Student: The target is the addiction module toxin RelE from the Patescibacteria group: MTYQIQVQKSAKKQLDKIPSIYRSKIGKAIDSLAFDPFQGKKLEGELRGNYSIRVWPYRIIYQIYKKELIVLIIEVGHRQGIY

The starting binder is a nanobody, numbered sequentially rather than by an antibody scheme: QVQLVETGGGLVQAGGSLRLSCAASGNTSNISFMGWYRQAPGKQRELVAAIASDGSTKYADSVQGRFTISRDNAKNAVYLQMNSLTPEDTAVYFCNANVQFNFDRLTSQQYWGQGTQVTVSS

Where does it sit?

Tutor: It covers the target's N-terminal stretch, M1 to V7, and helical residues including K12, L15, I30, D31 and F35. All structures and binding effects here are a model's predictions, plausible perhaps, but not measured.

Student: Take Q100→K + D104→R + L106→G + S108→T in CDR3. Q100 grazes target D31, D104 has no steady partner, L106 rests on target K12 and L15, and S108 contacts target Q4 and I5. Is this predicted to be affinity-enhancing, affinity-reducing or affinity-neutral?

Tutor: Affinity-enhancing in the prediction, so it becomes the baseline, the best design so far. T108 adds hydrogen bonds with target I5's backbone, K100 lies against target D31, and binder F103 gains a backbone hydrogen bond to target K12. G106 and R104 touch only lightly. Better backbone pairing may explain the gain, though no substitution is isolated.

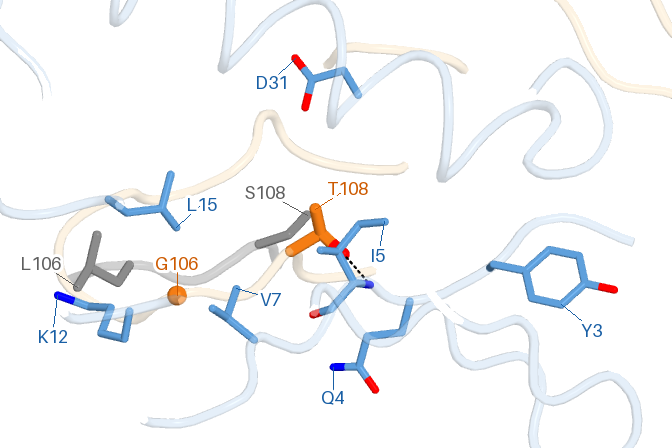
S108→T and L106→G near target Q4, I5, K12 and L15, with old side chains gray, new ones orange and target residues blue. Only one of the repeated predictions is pictured each time, with dashes for its possible hydrogen bonds; the text counts only contacts that most of the models share.

Student: A52 in CDR2 sits against target F35. Would A52→L be expected to make a stronger or weaker binder?

Tutor: Weaker, by prediction. Leucine still meets F35, but binder Y37 and K58 lose hydrogen bonds to the target's backbone. In these surroundings, the extra bulk may unsettle other contacts.

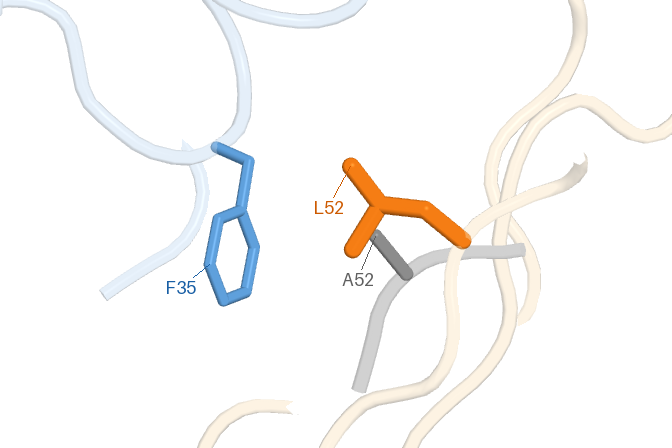
A52→L beside target F35.

Student: Does F33→L + S56→T + F101→P + Q110→W compromise modelled binding? F33 contacts target T2, A34 and F35, while F101 nestles among target I5, V7, L15 and I30, with a backbone hydrogen bond to D31. S56 and Q110 make glancing contacts.

Tutor: Yes, the predicted loss is large, and no reliable pose emerges. Proline lacks both an aromatic ring and a backbone NH, making it a suspect, but the other substitutions may contribute.

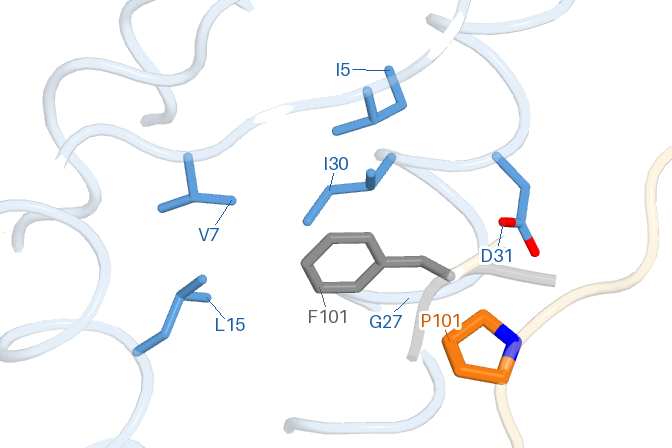
F101→P overlaid on the baseline pose, near target I5, V7, L15 and I30.

Student: Does S32→A + F33→Y + I51→S + F101→T enhance computed binding? Besides those same phenylalanines, it replaces binder S32, which touches target D31, and I51, which brushes target F35.

Tutor: No, predicted binding falls sharply, and the binder cannot be placed with confidence. Small, polar threonine probably fills F101's hydrophobic site poorly, although there are no contacts to confirm that.

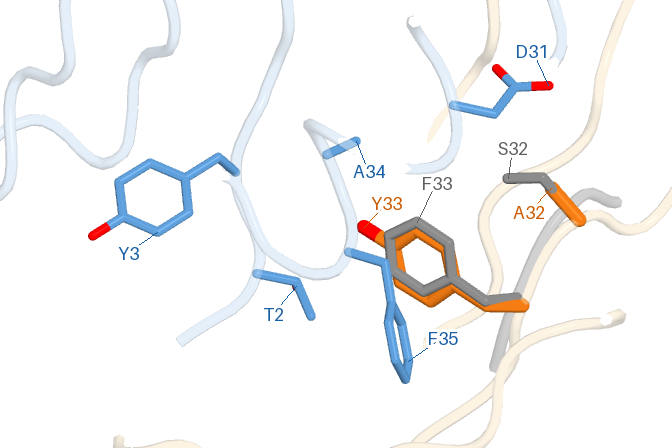
F33→Y and S32→A overlaid on the baseline pose, near target T2, D31, A34 and F35.

Student: How would you categorise F33→T + T57→S + F103→Y + R104→I? F33 rests by target F35, and F103 lies across target L15, R23, I26 and G27. T57 and R104 only skim the target.

Tutor: Strongly affinity-reducing in the prediction, with no dependable pose. Tyrosine may push a hydroxyl into a largely nonpolar patch, but that cannot be separated from the other changes.

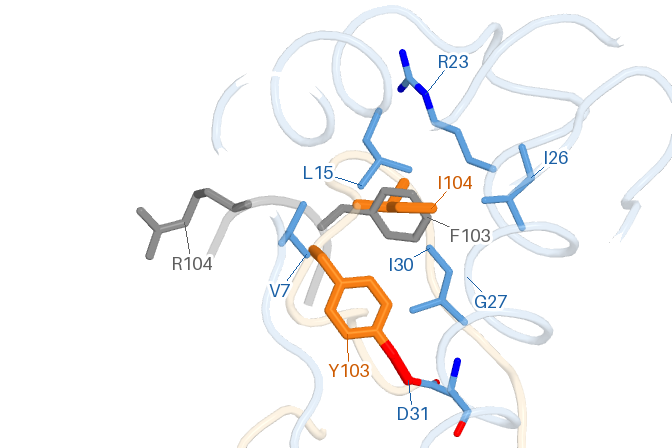
F103→Y and R104→I near target L15, R23, I26 and G27.

Student: N98 in CDR3 just reaches target T2 and Y3. Is the binder predicted to be stronger or weaker with N98→I?

Tutor: Stronger, as modelled, and this is the new baseline. I98 presses against target D31 and F35, plausibly because a nonpolar side chain suits F35's ring better than an amide does. Binder S32 gains a hydrogen bond to target D31, and binder F33 trades target T2 and A34 for K28 and D31.

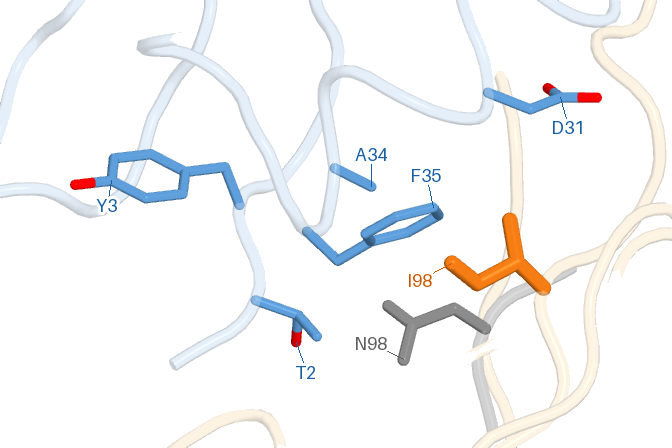
N98→I near target T2, Y3, D31 and F35.

Student: Binder A52 now only grazes target K28. Does A52→L compromise modelled binding relative to this baseline?

Tutor: Yes, severely, according to the prediction. Leucine hardly reaches target F35, while target K28 loses its contact with binder F33 and its salt bridge with binder D54. The larger side chain seems to disturb this arrangement for little return.

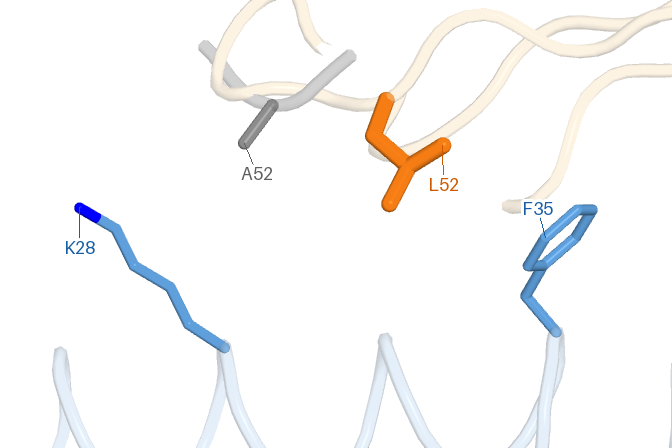
A52→L near target K28 and F35.

Student: F33 in CDR1 now spans target K28, D31, S32 and F35. Does the F33→I variant enhance predicted binding?

Tutor: No, it is expected to reduce binding greatly. Isoleucine keeps only F35, and binder D54 again loses its salt bridge. With these neighbours, the smaller side chain apparently cannot replace the ring's broad coverage.

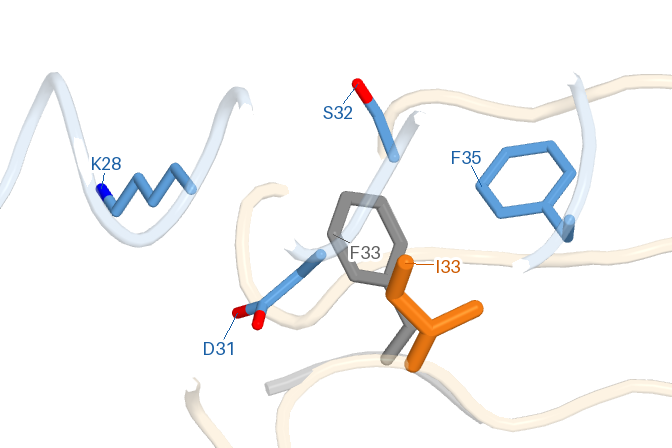
F33→I near target K28, D31, S32 and F35.

Student: Categorise S32→G + F33→Y + D54→S + I98→L. Binder S32 hydrogen-bonds to target D31, D54 pairs with target K28, and both F33 and I98 contact target D31 and F35.

Tutor: Affinity-reducing, by a wide computed margin. G32 and S54 have no steady partners, Y33 keeps only target D31, and L98 meets target A34 instead. Losing two polar links along with packing against F35 is the likely cost.

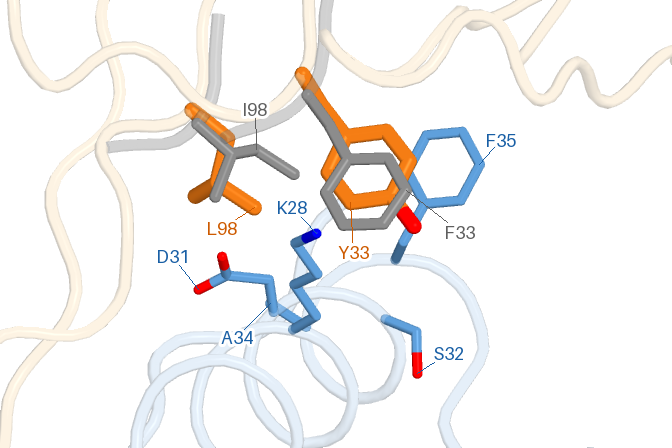
F33→Y and I98→L near target K28, D31, A34 and F35.

Student: Is the A52→L + F101→W + F103→L + G106→R variant predicted to be a stronger or weaker binder? Both phenylalanines contact target L15 and G27, A52 skims target K28, and G106 skims target V7 and K12.

Tutor: It is predicted to be far weaker, and the pose is unresolved. Enlarging one ring and removing the other may spoil the fit against the helices, but that is only an inference.

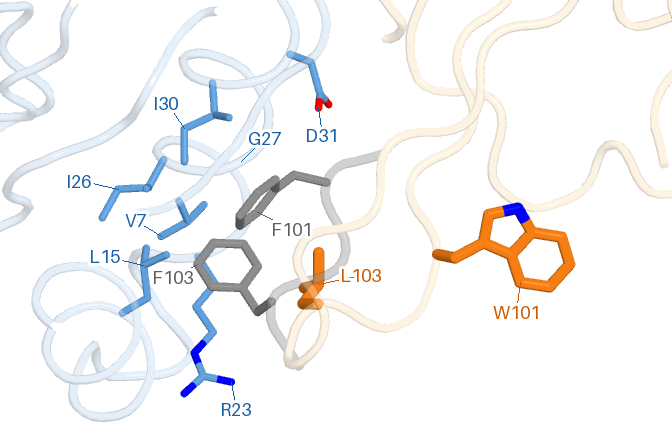
F101→W and F103→L overlaid on the baseline pose, near target L15, R23, I26 and I30.

Student: Q109 in CDR3 has no lasting contact with the target. Is Q109→S expected to compromise binding?

Tutor: No, predicted binding roughly matches the baseline, which keeps Q109. Serine finds no partner either, so this polar swap probably matters little to the interface.

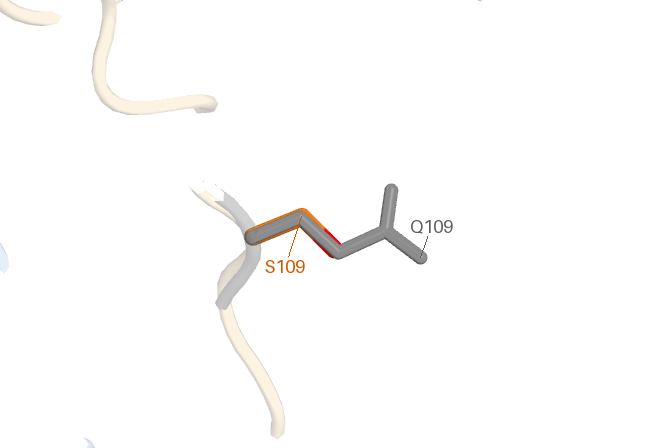
Q109→S, with no target residue close enough to draw.

Student: Does S32→N + F33→L + K100→Y + G106→T enhance predicted binding? Binder S32 and F33 both engage target D31, K100 now only brushes it, and G106 sits lightly by target V7 and K12.

Tutor: No, modelled binding drops steeply, leaving no trustworthy pose. Crowding around D31 is conceivable, but the cause remains open.

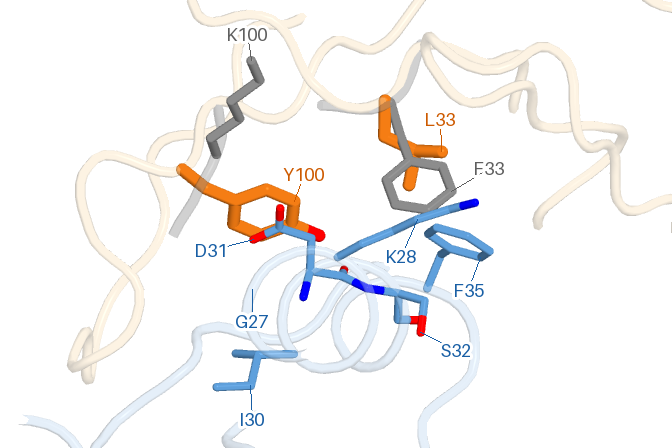
F33→L and K100→Y overlaid on the baseline pose, near target K28, D31 and F35.

Student: Which category fits I98→N + R104→D + G106→L + Q110→R? I98 contacts target D31 and F35, R104 has a backbone hydrogen bond to target K12, G106 grazes that lysine, and Q110 hydrogen-bonds to target T2 and Y3.

Tutor: Predicted to be affinity-reducing, with a shifted pose. L106 regains target K12 and L15, but D104 has no steady contact, N98 and R110 touch only faintly, and binder S32 loses its hydrogen bond. Those losses presumably outweigh the recovered packing.

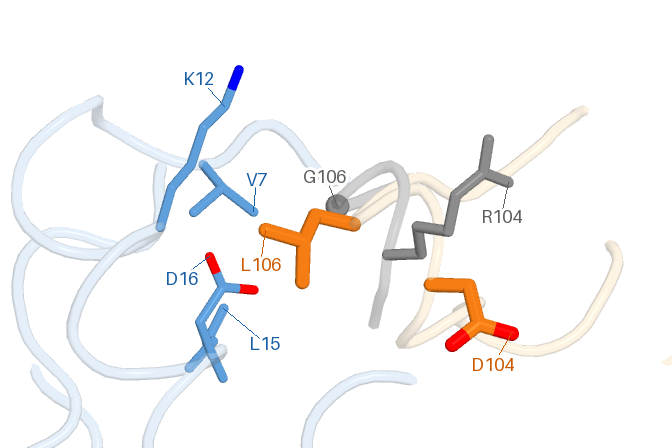
G106→L and R104→D near target V7, K12, L15 and D16.

Student: Consider F33→I + A52→L + V99→T + T108→L. F33 covers target K28, D31, S32 and F35, A52 and V99 graze target K28 and D31 respectively, and T108 rests on target I5. Is it modelled as stronger or weaker?

Tutor: Much stronger in the prediction, and it becomes the baseline. I33 contacts target D31 and F35, binder L52 and L47 join it at F35, and L108 spans target I5 and A34. T99 stays peripheral, and binder D54's salt bridge is lost.

F33→I and A52→L are each predicted to hurt alone, so context matters. Perhaps a smaller residue at 33 makes room for leucine at 52, or L108 supports a different fit. These variants cannot distinguish the two.

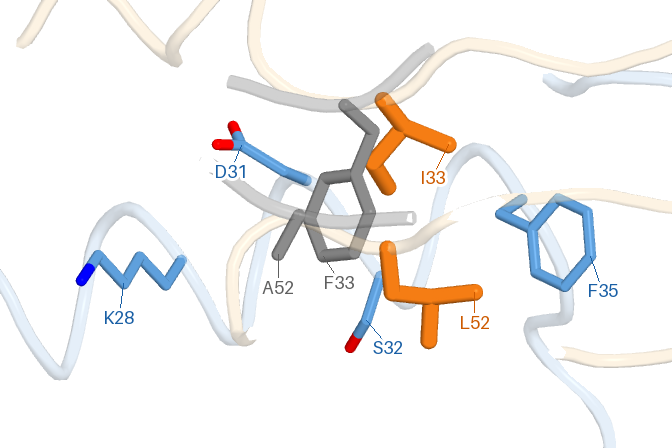
F33→I and A52→L near target K28, D31, S32 and F35.

Student: Does L52→W + S53→D + K58→R + L108→M compromise computed binding? L52 and K58 lie against target F35, S53 against target K28, and L108 against target I5 and A34.

Tutor: Yes, the expected loss is large. D53 and R58 form salt bridges with target K28 and D36 respectively, W52 keeps target F35, and M108 also reaches target I30 and D31. However, binder I33 loses F35, I98 loses target A34, and T107 loses its hydrogen bond to target I5. Added bulk may disrupt a fit that salt bridges cannot rescue.

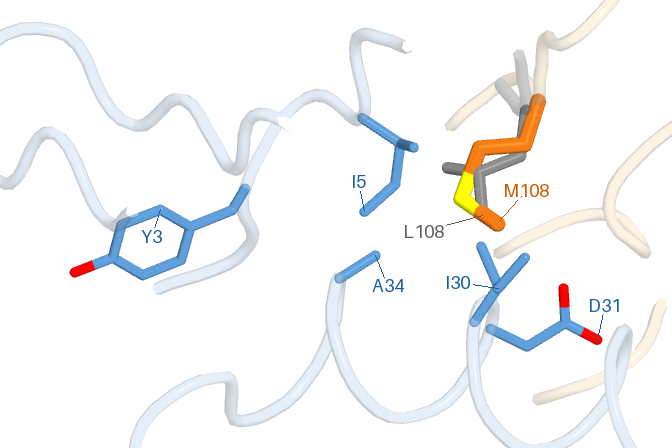
L108→M near target I5, I30, D31 and A34.

Student: Does L52→P alone, replacing the leucine against target F35, enhance predicted binding?

Tutor: No, computed binding is much weaker. Proline makes no steady contact, although binder K58 gains a salt bridge with target D36. Leucine's packing seems important in this baseline, and proline may also distort CDR2.

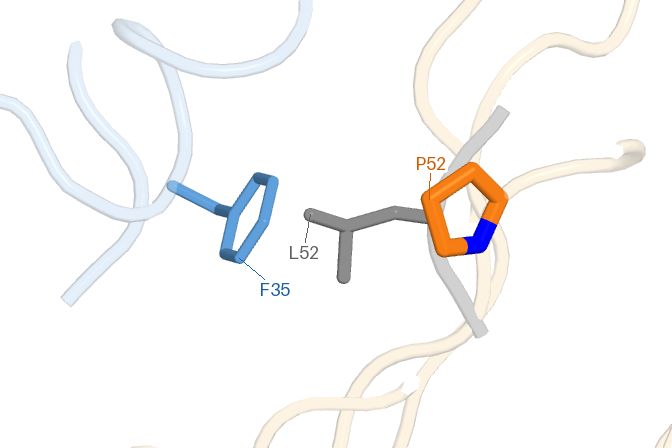
L52→P beside target F35.

Student: Categorise S53→T + F101→M + R104→L + G106→E. S53 touches target K28, F101 sits among target I5, V7, L15 and I30, R104 hydrogen-bonds to target K12, and G106 skims target I5, V7 and K12.

Tutor: Heavily affinity-reducing, as modelled, without a credible pose. Flexible methionine may replace the ring poorly, or glutamate may not fit where glycine does, but neither is tested alone.

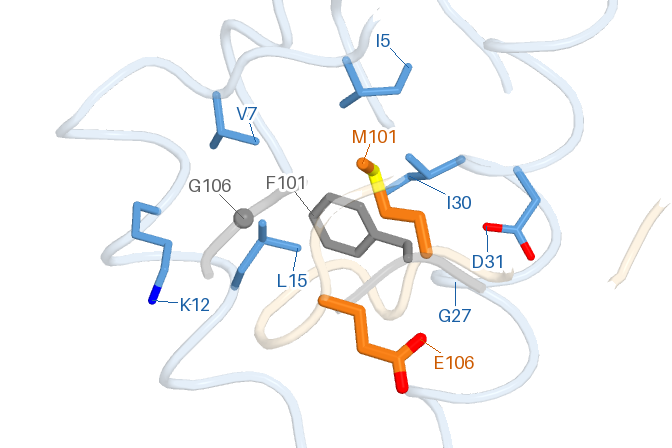
F101→M and G106→E overlaid on the baseline pose, near target I5, V7, K12 and L15.

Student: Which design comes out best overall?

Tutor: The one carrying F33→I + A52→L + N98→I + V99→T + Q100→K + D104→R + L106→G + S108→L relative to the start. It is predicted to bind far better, with a confidently modelled interface.

Its sequence is: QVQLVETGGGLVQAGGSLRLSCAASGNTSNISIMGWYRQAPGKQRELVAAILSDGSTKYADSVQGRFTISRDNAKNAVYLQMNSLTPEDTAVYFCNAITKFNFRRGTLQQYWGQGTQVTVSS

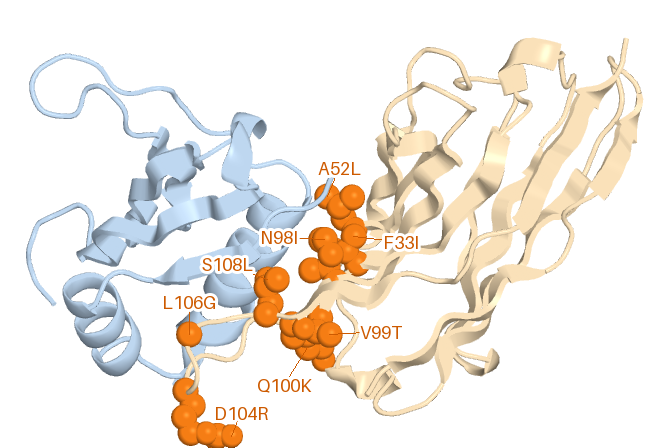
The final complex, with the target pale blue, the binder pale orange and side chains that differ from the start as orange spheres.

Student: What does this target want from a binder?

Tutor: The predictions favor covering two hydrophobic patches. Binder F101 and F103 occupy the one around target L15, I26 and I30. Every variant replacing either is predicted to fare much worse, though always with other substitutions present. Around target F35, the favored side chains are aliphatic: binder I98, which helps alone, and I33 and L52, which succeed in a set with T99 and with L108 against target I5 and A34.

They also favor keeping the surrounding hydrogen bonds, from binder S32 to target D31, Q110 to target T2 and Y3, and T107 to target I5, plus CDR3's backbone bonds with target K12. They argue against proline at binder position 52, against introducing I33 or L52 alone, and against gaining salt bridges at the expense of packing around target F35.